The starting design was a 63-residue minibinder that laid two helices against N-(5'-phosphoribosyl)anthranilate isomerase from Bacillota.

Target sequence: MNTRVKFCGLMNQEDVNLCVKAGVHMIGFVVEYPIPVPWNLTTDEARELIKQVPPFVSTCVVTGGSVEKVLDIVNKTVPNVVQLHYKEKLEDITEIVGQLQSKGIKTIKALRIDGNGNCDFEIKDPVEATRELCKTSISAILVDSYTESMPGGTGVMVNLSAFQTIQKESSLPVILAGGLNPTNIVSLIRGVHPFAVDVLTGVEERPGRKDPQKISLFMGSCQLV

Starting binder sequence: MLGFSEFAKLIHATGKAALSSAKGPEQAQHFYDFYANLVRAQDSLTQREKDFLLEALKKLRDQ

Computed backbone of the complex, before any changes:
């Protein structure tokens, strides 16, 4: 069974076209993320790119912050999926999902795991965090790496033991992220059998620009196993 | 676009990871065919450079 693939941090039409041609399942756009990151787009920039993504490829806006901010971003960009990738409280996640579900927009919550195996979330224990998230109406959990100095997009490998624990506990699909690249993806997929994988910097030539050769290698490697 | 040295390292490391995981000679051949076709498709490489990478991939397949 082929692992589902998300390419994230798209910032221009050329790279979107590259990912679509490679056969990607989901394309991610980082929009008004709460801290400075190279991939940040305005809602107008993201909307223009999302409009050009053909059917059969899901569009995902990656952001974080207050309920009002997230809903405003979603209303302006009109994606298929919103990925909450910051320190959202459980009550805010529940409110966001509740408002977006009637619009047919799905929600992914990222659980960022530090080097000690703790979530960057109001619930620090990954088992408890997973159980509480599965009680909400979100559609999937994404497991990513985290440090206080580099919250997301670090290129640092996620703790696979923590990933496996979350995957075992979850009643929802679990997405593997954090430190993925063409050279490690085959062994990672065979090791933990994730529902999907999400890659950002591991397929870039420089921040904000995808490398066509890395995209091809990553996508092809995922399809081979 | 990567230069040859950088692409060679990438294709070798990626191919090694995949081919070392192959479950038998049929899967190894399938993985080899994918990476070999990717090498052949690189318009920026000379035939000599392609031949070098194809030979490296064959050695990995046959391990």
């Amino acid at each position: 069974m082929n692992t589902r693939v998300k390419f994230c941090g798209l910032m221009n039409q050329e790279d979107v076209n590259l990912c679509v041609k490679a056969g990607v399942h989901m394309i991610g756009f980082v929009v008004e993320y709460p801290i400075p990151v190279p991939w940040n787009l305005t809602t107008d920039e993201a909307r223009e790119l999302i409009k050009q993504v053909p059917p059969f490829v899901s569009t995902c806006v990656v952001t974080g912050g207050s309920v009002e901010k997230v809903l405003d971003i979603v209303n302006k960009t009109v994606p298929n999926v919103v990925q909450l990738h910051y320190k959202e409280k459980l009550e805010d996640i529940t409110e966001i999902v509740g408002q977006l579900q009637s619009k047919g927009i799905k929600t992914i919550k990222a659980l960022r795991i530090d080097g000690n195996g703790n979530c960057d979330f109001e619930i620090k224990d990954p088992v408890e965090a997973t159980r509480e998230l599965c009680k909400t109406s979100i559609s999937a959990i994404l497991v990513d790496s985290y440090t206080e100095s580099m919250p997301g997009g670090t290129g640092v490998m996620v703790n696979l033991s923590a990933f496996q624990t979350i995957q075992k506990e979850s009643s929802l699909p679990v997405i593997l992220a954090g430190g993925l690249n063409p050279t490690n993806i085959v062994s990672l997929i065979r090791g933990v059998h994730p529902f999907a994988v999400d890659v950002l910097t591991g397929v870039e030539e420089r921040p904000g620009r995808k490398d066509p050769q890395k995209i091809s290698l990553f996508m092809g490697s995922c399809q081979l196993v | 676009m990567l230069g040859f040295s950088e692409f060679a390292k990438l294709i070798h490391a990626t191919g090694k990871a995949a081919l070392s995981s192959a479950k038998g000679p049929e899967q190894a051949q399938h993985f080899y065919d994918f990476y070999a076709n990717l090498v052949r498709a690189q318009d920026s490489l000379t035939q000599r450079e392609k031949d070098f990478l194809l030979e490296a991939l064959k050695k990995l397949r046959d391990q």

On the binder's first helix, Leu10, Ala13 and Thr14 covered a patch formed by target Pro182, Thr183 and Leu217, while Ser21 reached target Arg190. On its second helix, Phe31, Phe34, Tyr35 and Leu38 lay along the target's helical surface from Ser216 to Leu224. Binder Met1, Leu2, Phe7 and Gln42 gathered around target Gln213. All structures and binding outcomes described here came from computation, not experiment. Each candidate was made by changing binder residues in the best design so far, and was compared with that design.

Carrying p.Phe31Ile, the modelled complex appeared less stable than the starting one. Phe31, on the second helix, had rested against target Leu224, and with isoleucine the binder could not be placed reliably. The shorter, branched side chain may have lacked the reach of the ring. The starting design was retained.

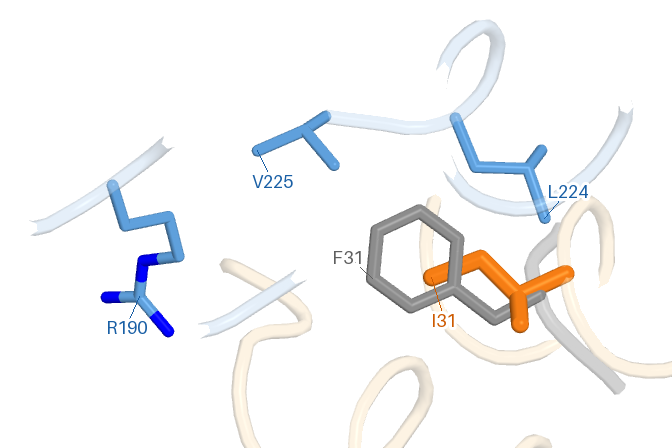
The p.Phe31Ile change beside target Arg190, Leu224 and Val225, with the old side chain in gray, the new one in orange and target residues in blue. Only one of the repeated predictions is pictured each time, with dashes for its possible hydrogen bonds; the description keeps to bonds found in a majority of the models.

The pair p.Ser21Val + p.Leu38Phe could be regarded as a large upgrade to predicted binding. Val21 kept serine's backbone hydrogen bond to target Arg190 but not its packing there. Phe38 preserved leucine's contacts with target Ser216 and Leu217 and extended to Gln213, suggesting that a ring covered this surface more fully. Elsewhere, binder Ile11 met target Leu217, Ala18 met target Val186 and Thr14 hydrogen-bonded to target Thr183, although Leu10 left target Pro182. Neither change could be credited alone, and both were carried forward.

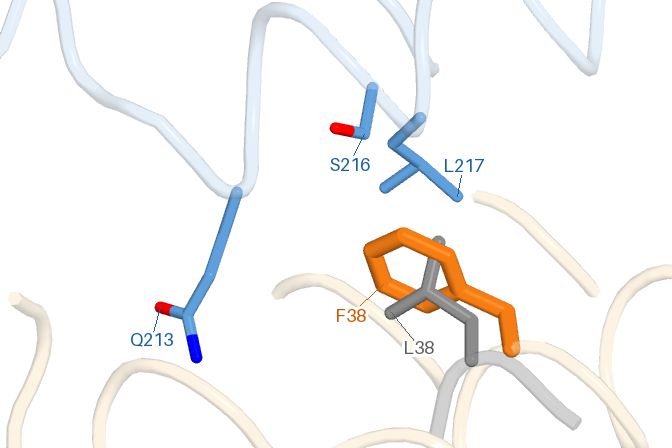
The p.Leu38Phe change with target Gln213, Ser216 and Leu217.

What p.Ala13Asn produced was essentially unaltered predicted binding. Alanine at this first-helix position only grazed target Thr183, and asparagine did the same, its amide apparently finding no partner. The change was not kept.

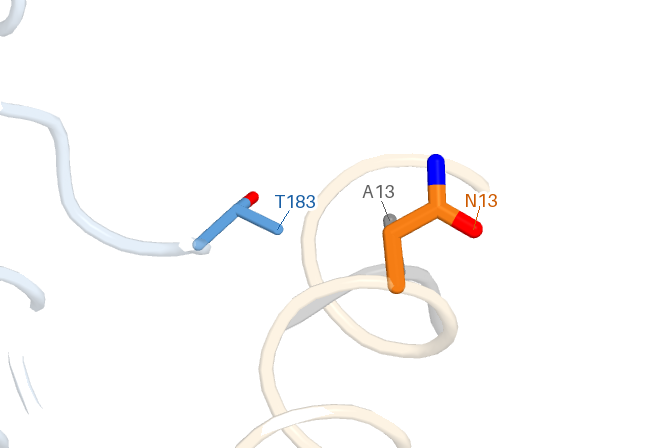
The p.Ala13Asn change beside target Thr183.

Under p.Thr14Ser, computed affinity for the target went up. Serine kept the hydrogen bond to target Thr183 while giving up threonine's packing against target Pro182, Thr183 and Leu217. Binder Leu10 regained target Pro182 and Phe34 reached target Ser221, though Tyr35 lost its hydrogen bond to that serine. Removing a methyl group may have let neighboring side chains settle while preserving the useful hydroxyl. This candidate became the best design so far.

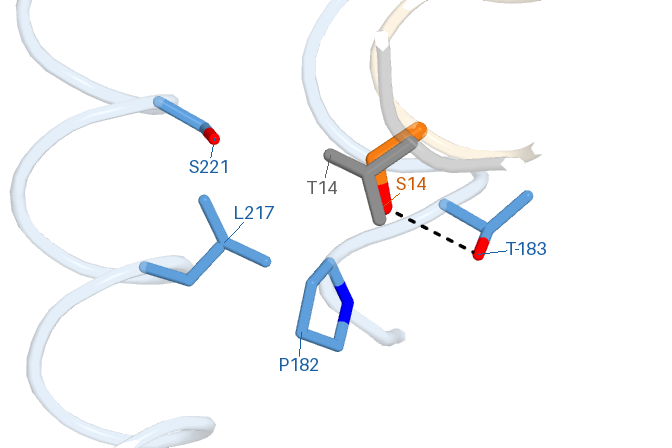
The p.Thr14Ser change with target Pro182, Thr183, Leu217 and Ser221.

Given p.Met1Gln + p.Phe34Tyr, binding was expected to be diminished. The binder's terminal methionine had leaned on target Gln213, whereas glutamine only brushed it and target Glu205. Tyr34 still covered target Leu217, Gly220 and Leu224 but left Ser221, which again hydrogen-bonded to binder Tyr35. Binder Ser14 switched its hydrogen bond from target Thr183 to the Pro182 backbone, and binder Ala17 and Phe31 lost target Thr183 and Val186, respectively. Added polarity at either changed position might have been responsible, and both changes were dropped.

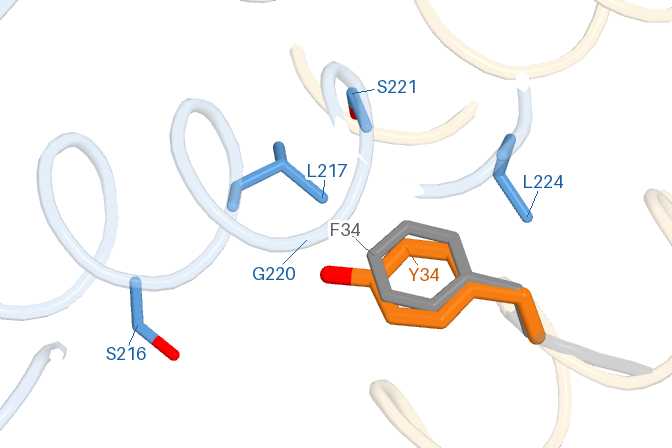
The p.Phe34Tyr change among target Ser216, Leu217, Gly220, Ser221 and Leu224.

With p.Ile11Val + p.Ala17Lys, both on the first helix, the modelled complex appeared less stable than that of the best design so far. Valine, one carbon shorter than isoleucine, no longer held contact with target Leu217. Lys17 lay against target Ser187 where alanine had met Thr183, and binder Leu2 lost target Lys214. Either reduced hydrophobic contact or a poorly accommodated positive charge could have explained the result. Neither change was retained.

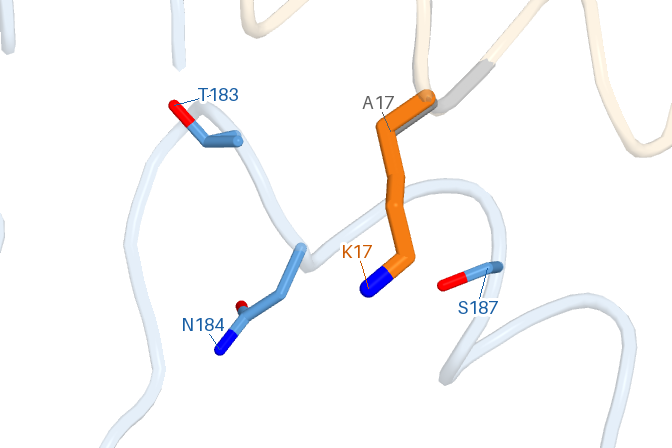
The p.Ala17Lys change with target Thr183, Asn184 and Ser187.

The change p.Lys23Glu amounted to a neutral one for predicted binding. Lys23, in the loop between the two helices, had lain against the similarly charged target Arg190, and glutamate turned that pairing into a salt bridge. The contacts did not explain the lack of benefit, although water can screen charges at an interface's rim. Lysine stayed.

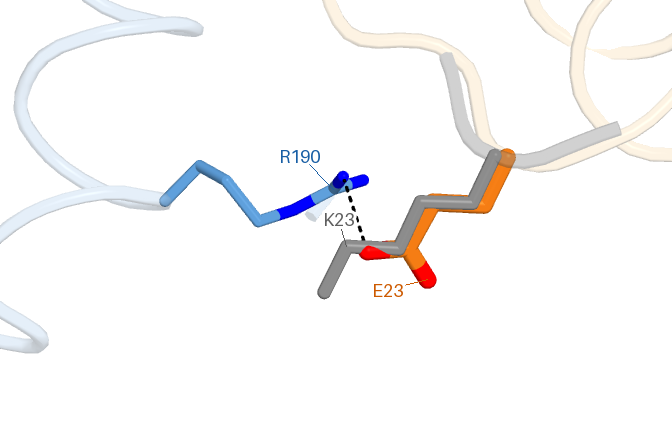
The p.Lys23Glu change beside target Arg190.

What p.Ser14Val + p.Tyr35Leu produced was far weaker predicted binding. Ser14 had hydrogen-bonded to target Thr183, and Tyr35 had lain across target Leu217 and Leu224, but the candidate yielded no dependable arrangement on the target. It lacked both a small hydroxyl-bearing residue on the first helix and a broad ring on the second, and either loss could have mattered. The pair was discarded.

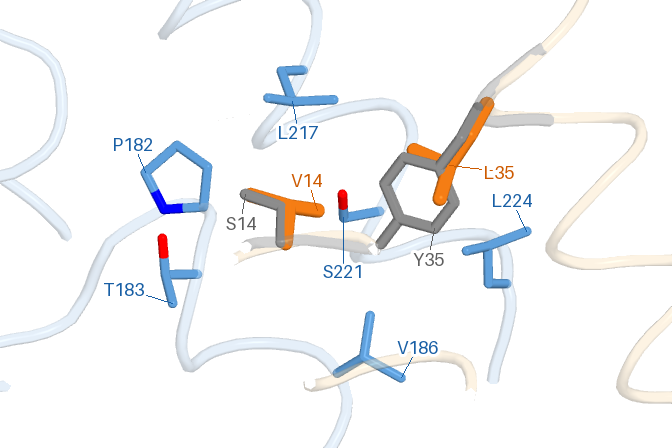
The p.Ser14Val + p.Tyr35Leu candidate laid onto the earlier design's pose, with target Pro182, Thr183, Val186, Leu217, Ser221 and Leu224.

Under p.Phe34Ile, predicted affinity fell sharply. Phe34 had spanned target Leu217, Gly220, Ser221 and Leu224, and with isoleucine the binder's position became uncertain. Glycine leaves a shallow hollow on a helix, which a flat ring probably covered better than a branched side chain could. Phenylalanine was kept.

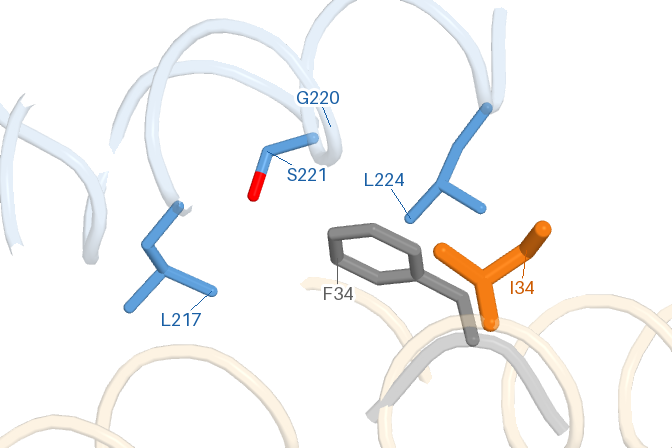
The p.Phe34Ile change with target Leu217, Gly220, Ser221 and Leu224.

Given p.Tyr35Phe, the prediction was for diminished binding. The ring still rested on target Leu217 and Leu224, and the differences lay elsewhere. Binder Ser14 touched target Thr183 without hydrogen-bonding to it, Ala17 lost that same residue, and Leu2 lost target Lys214. The tyrosine hydroxyl may have helped to position the binder, but it made no hydrogen bond to the target in the best design so far, so its role remained unclear. Tyrosine was retained.

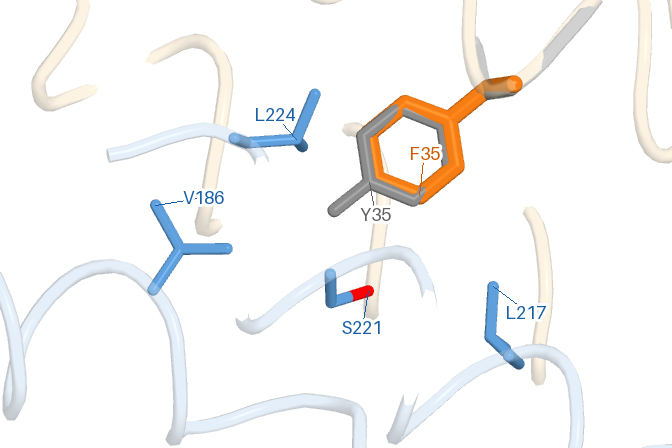
The p.Tyr35Phe change among target Val186, Leu217, Ser221 and Leu224.

Carrying p.Leu2Ala, the complex was computed to be less stable. Leu2, in the binder's N-terminal loop, had pressed against target Lys214 and made a backbone hydrogen bond to target Gln213. Alanine maintained neither, suggesting that the larger side chain helped hold the backbone in place. The change was set aside.

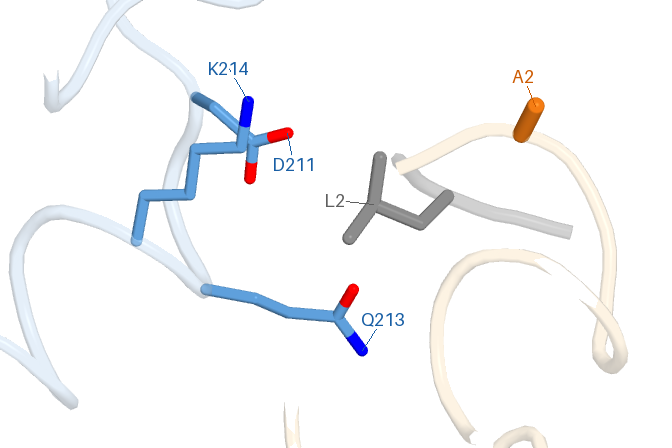
The p.Leu2Ala change with target Asp211, Gln213 and Lys214.

The change p.Ala17Val could be thought of as neutral for modelled binding. Alanine had sat against target Thr183, while valine only skimmed target Thr183 and Ser187. Extra hydrocarbon seemed to offer little to this polar patch, and alanine remained.

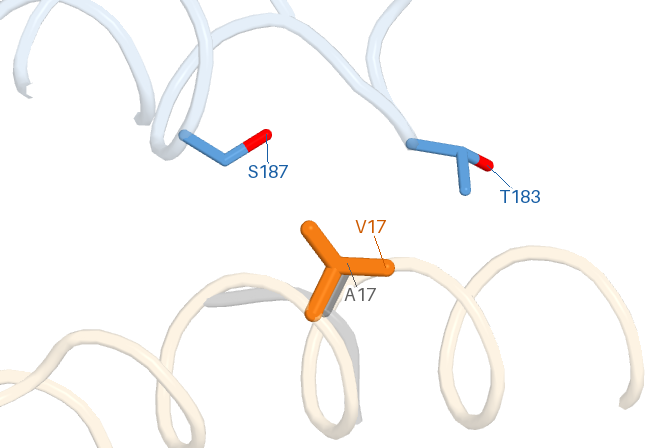
The p.Ala17Val change beside target Thr183 and Ser187.

What p.Ala17Val + p.Tyr35Glu produced was much weaker computed binding. Val17 again made only glancing contacts. Glu35 scarcely reached target Leu217 and lost target Leu224. Binder Phe31 also left target Val186 and Val225, and Ser14 lost its bond to target Thr183, although Met1 gained a backbone hydrogen bond to target Glu205. Because p.Ala17Val alone had been neutral, glutamate was the likely cause, presumably because it put a charge where a ring had covered leucines. Neither change was kept.

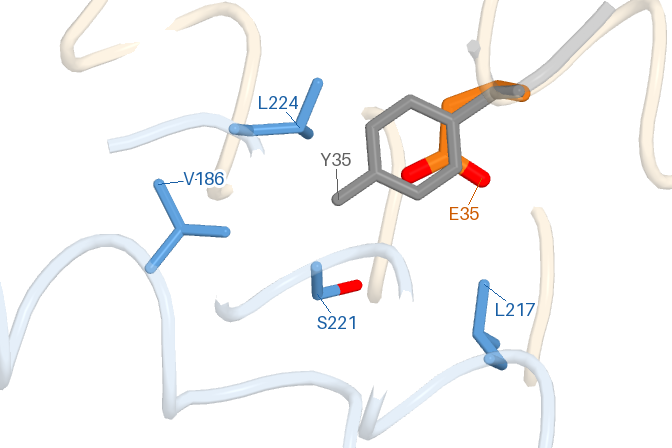
The p.Tyr35Glu change with target Val186, Leu217, Ser221 and Leu224.

Under p.Phe38Arg, expected affinity dropped steeply. Phe38 had covered target Gln213, Ser216 and Leu217, whereas no reliable placement emerged with arginine. A flexible, charged side chain was probably a poor substitute for a ring beside that leucine. The change was rejected.

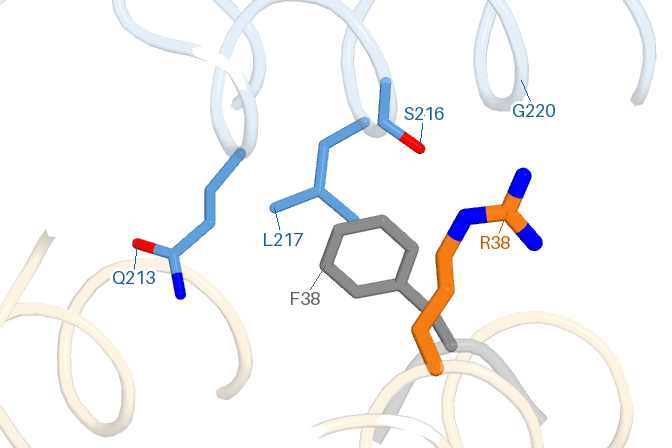
The p.Phe38Arg change among target Gln213, Ser216, Leu217 and Gly220.

Given p.Ala17Asp, binding was predicted to improve. Alanine had touched only target Thr183. Aspartate fitted against target Thr183, Asn184 and Ser187, and hydrogen-bonded to the backbone of Val186 and Ser187 and to the Ser187 side chain. These last two residues lay in the first turn of a target helix, where free backbone amide groups probably suited a short carboxylate. Binder Ser14 moved its hydrogen bond from target Thr183 to the Pro182 backbone, Val21 settled against target Arg190, and Tyr35 bonded again to target Ser221. Binder Phe31 and Phe34 gave up target Val186 and Ser221, respectively. The change was carried forward.

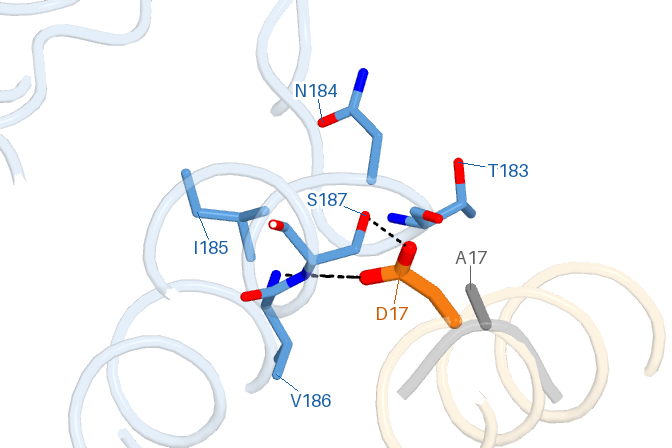
The p.Ala17Asp change with target Thr183, Asn184, Ile185, Val186 and Ser187.

The best design overall carried p.Thr14Ser + p.Ala17Asp + p.Ser21Val + p.Leu38Phe. Its predicted binding was far better than that of the starting design, and its interface was modelled with confidence.

Final binder sequence: MLGFSEFAKLIHASGKDALSVAKGPEQAQHFYDFYANFVRAQDSLTQREKDFLLEALKKLRDQ

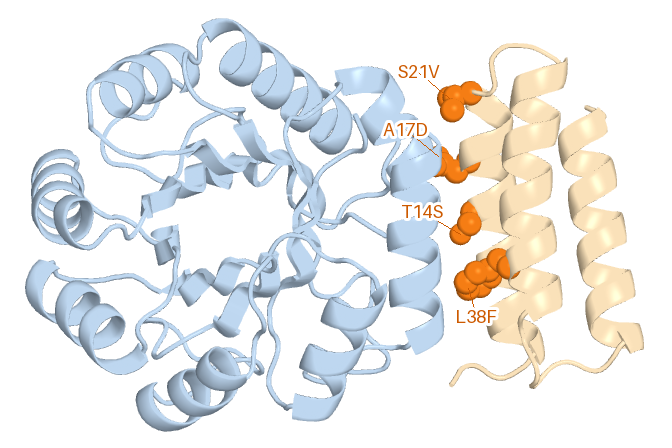
The whole final complex, with the target in pale blue, the binder in pale orange and the side chains that differ from the start as orange spheres.

Taken together, the predictions favored an aromatic face against the target helix bearing Leu217, Gly220 and Leu224. This meant phenylalanine at binder positions 31, 34 and 38 and tyrosine at 35, although the gain with Phe38 was seen only alongside Val21. Binder Leu10 and Ile11 added hydrophobic cover over target Leu217, and leucine was preferred to alanine at position 2, beside target Lys214. Against the target stretch from Pro182 to Ser187, the predictions favored short hydrogen-bonding side chains, namely serine at binder position 14 and aspartate at 17. The changes tried at positions 13 and 23 made little difference, even when a salt bridge formed. Above all, the predictions argued against replacing the rings at binder positions 31 and 34 with isoleucine, or those at 35 and 38 with charged side chains.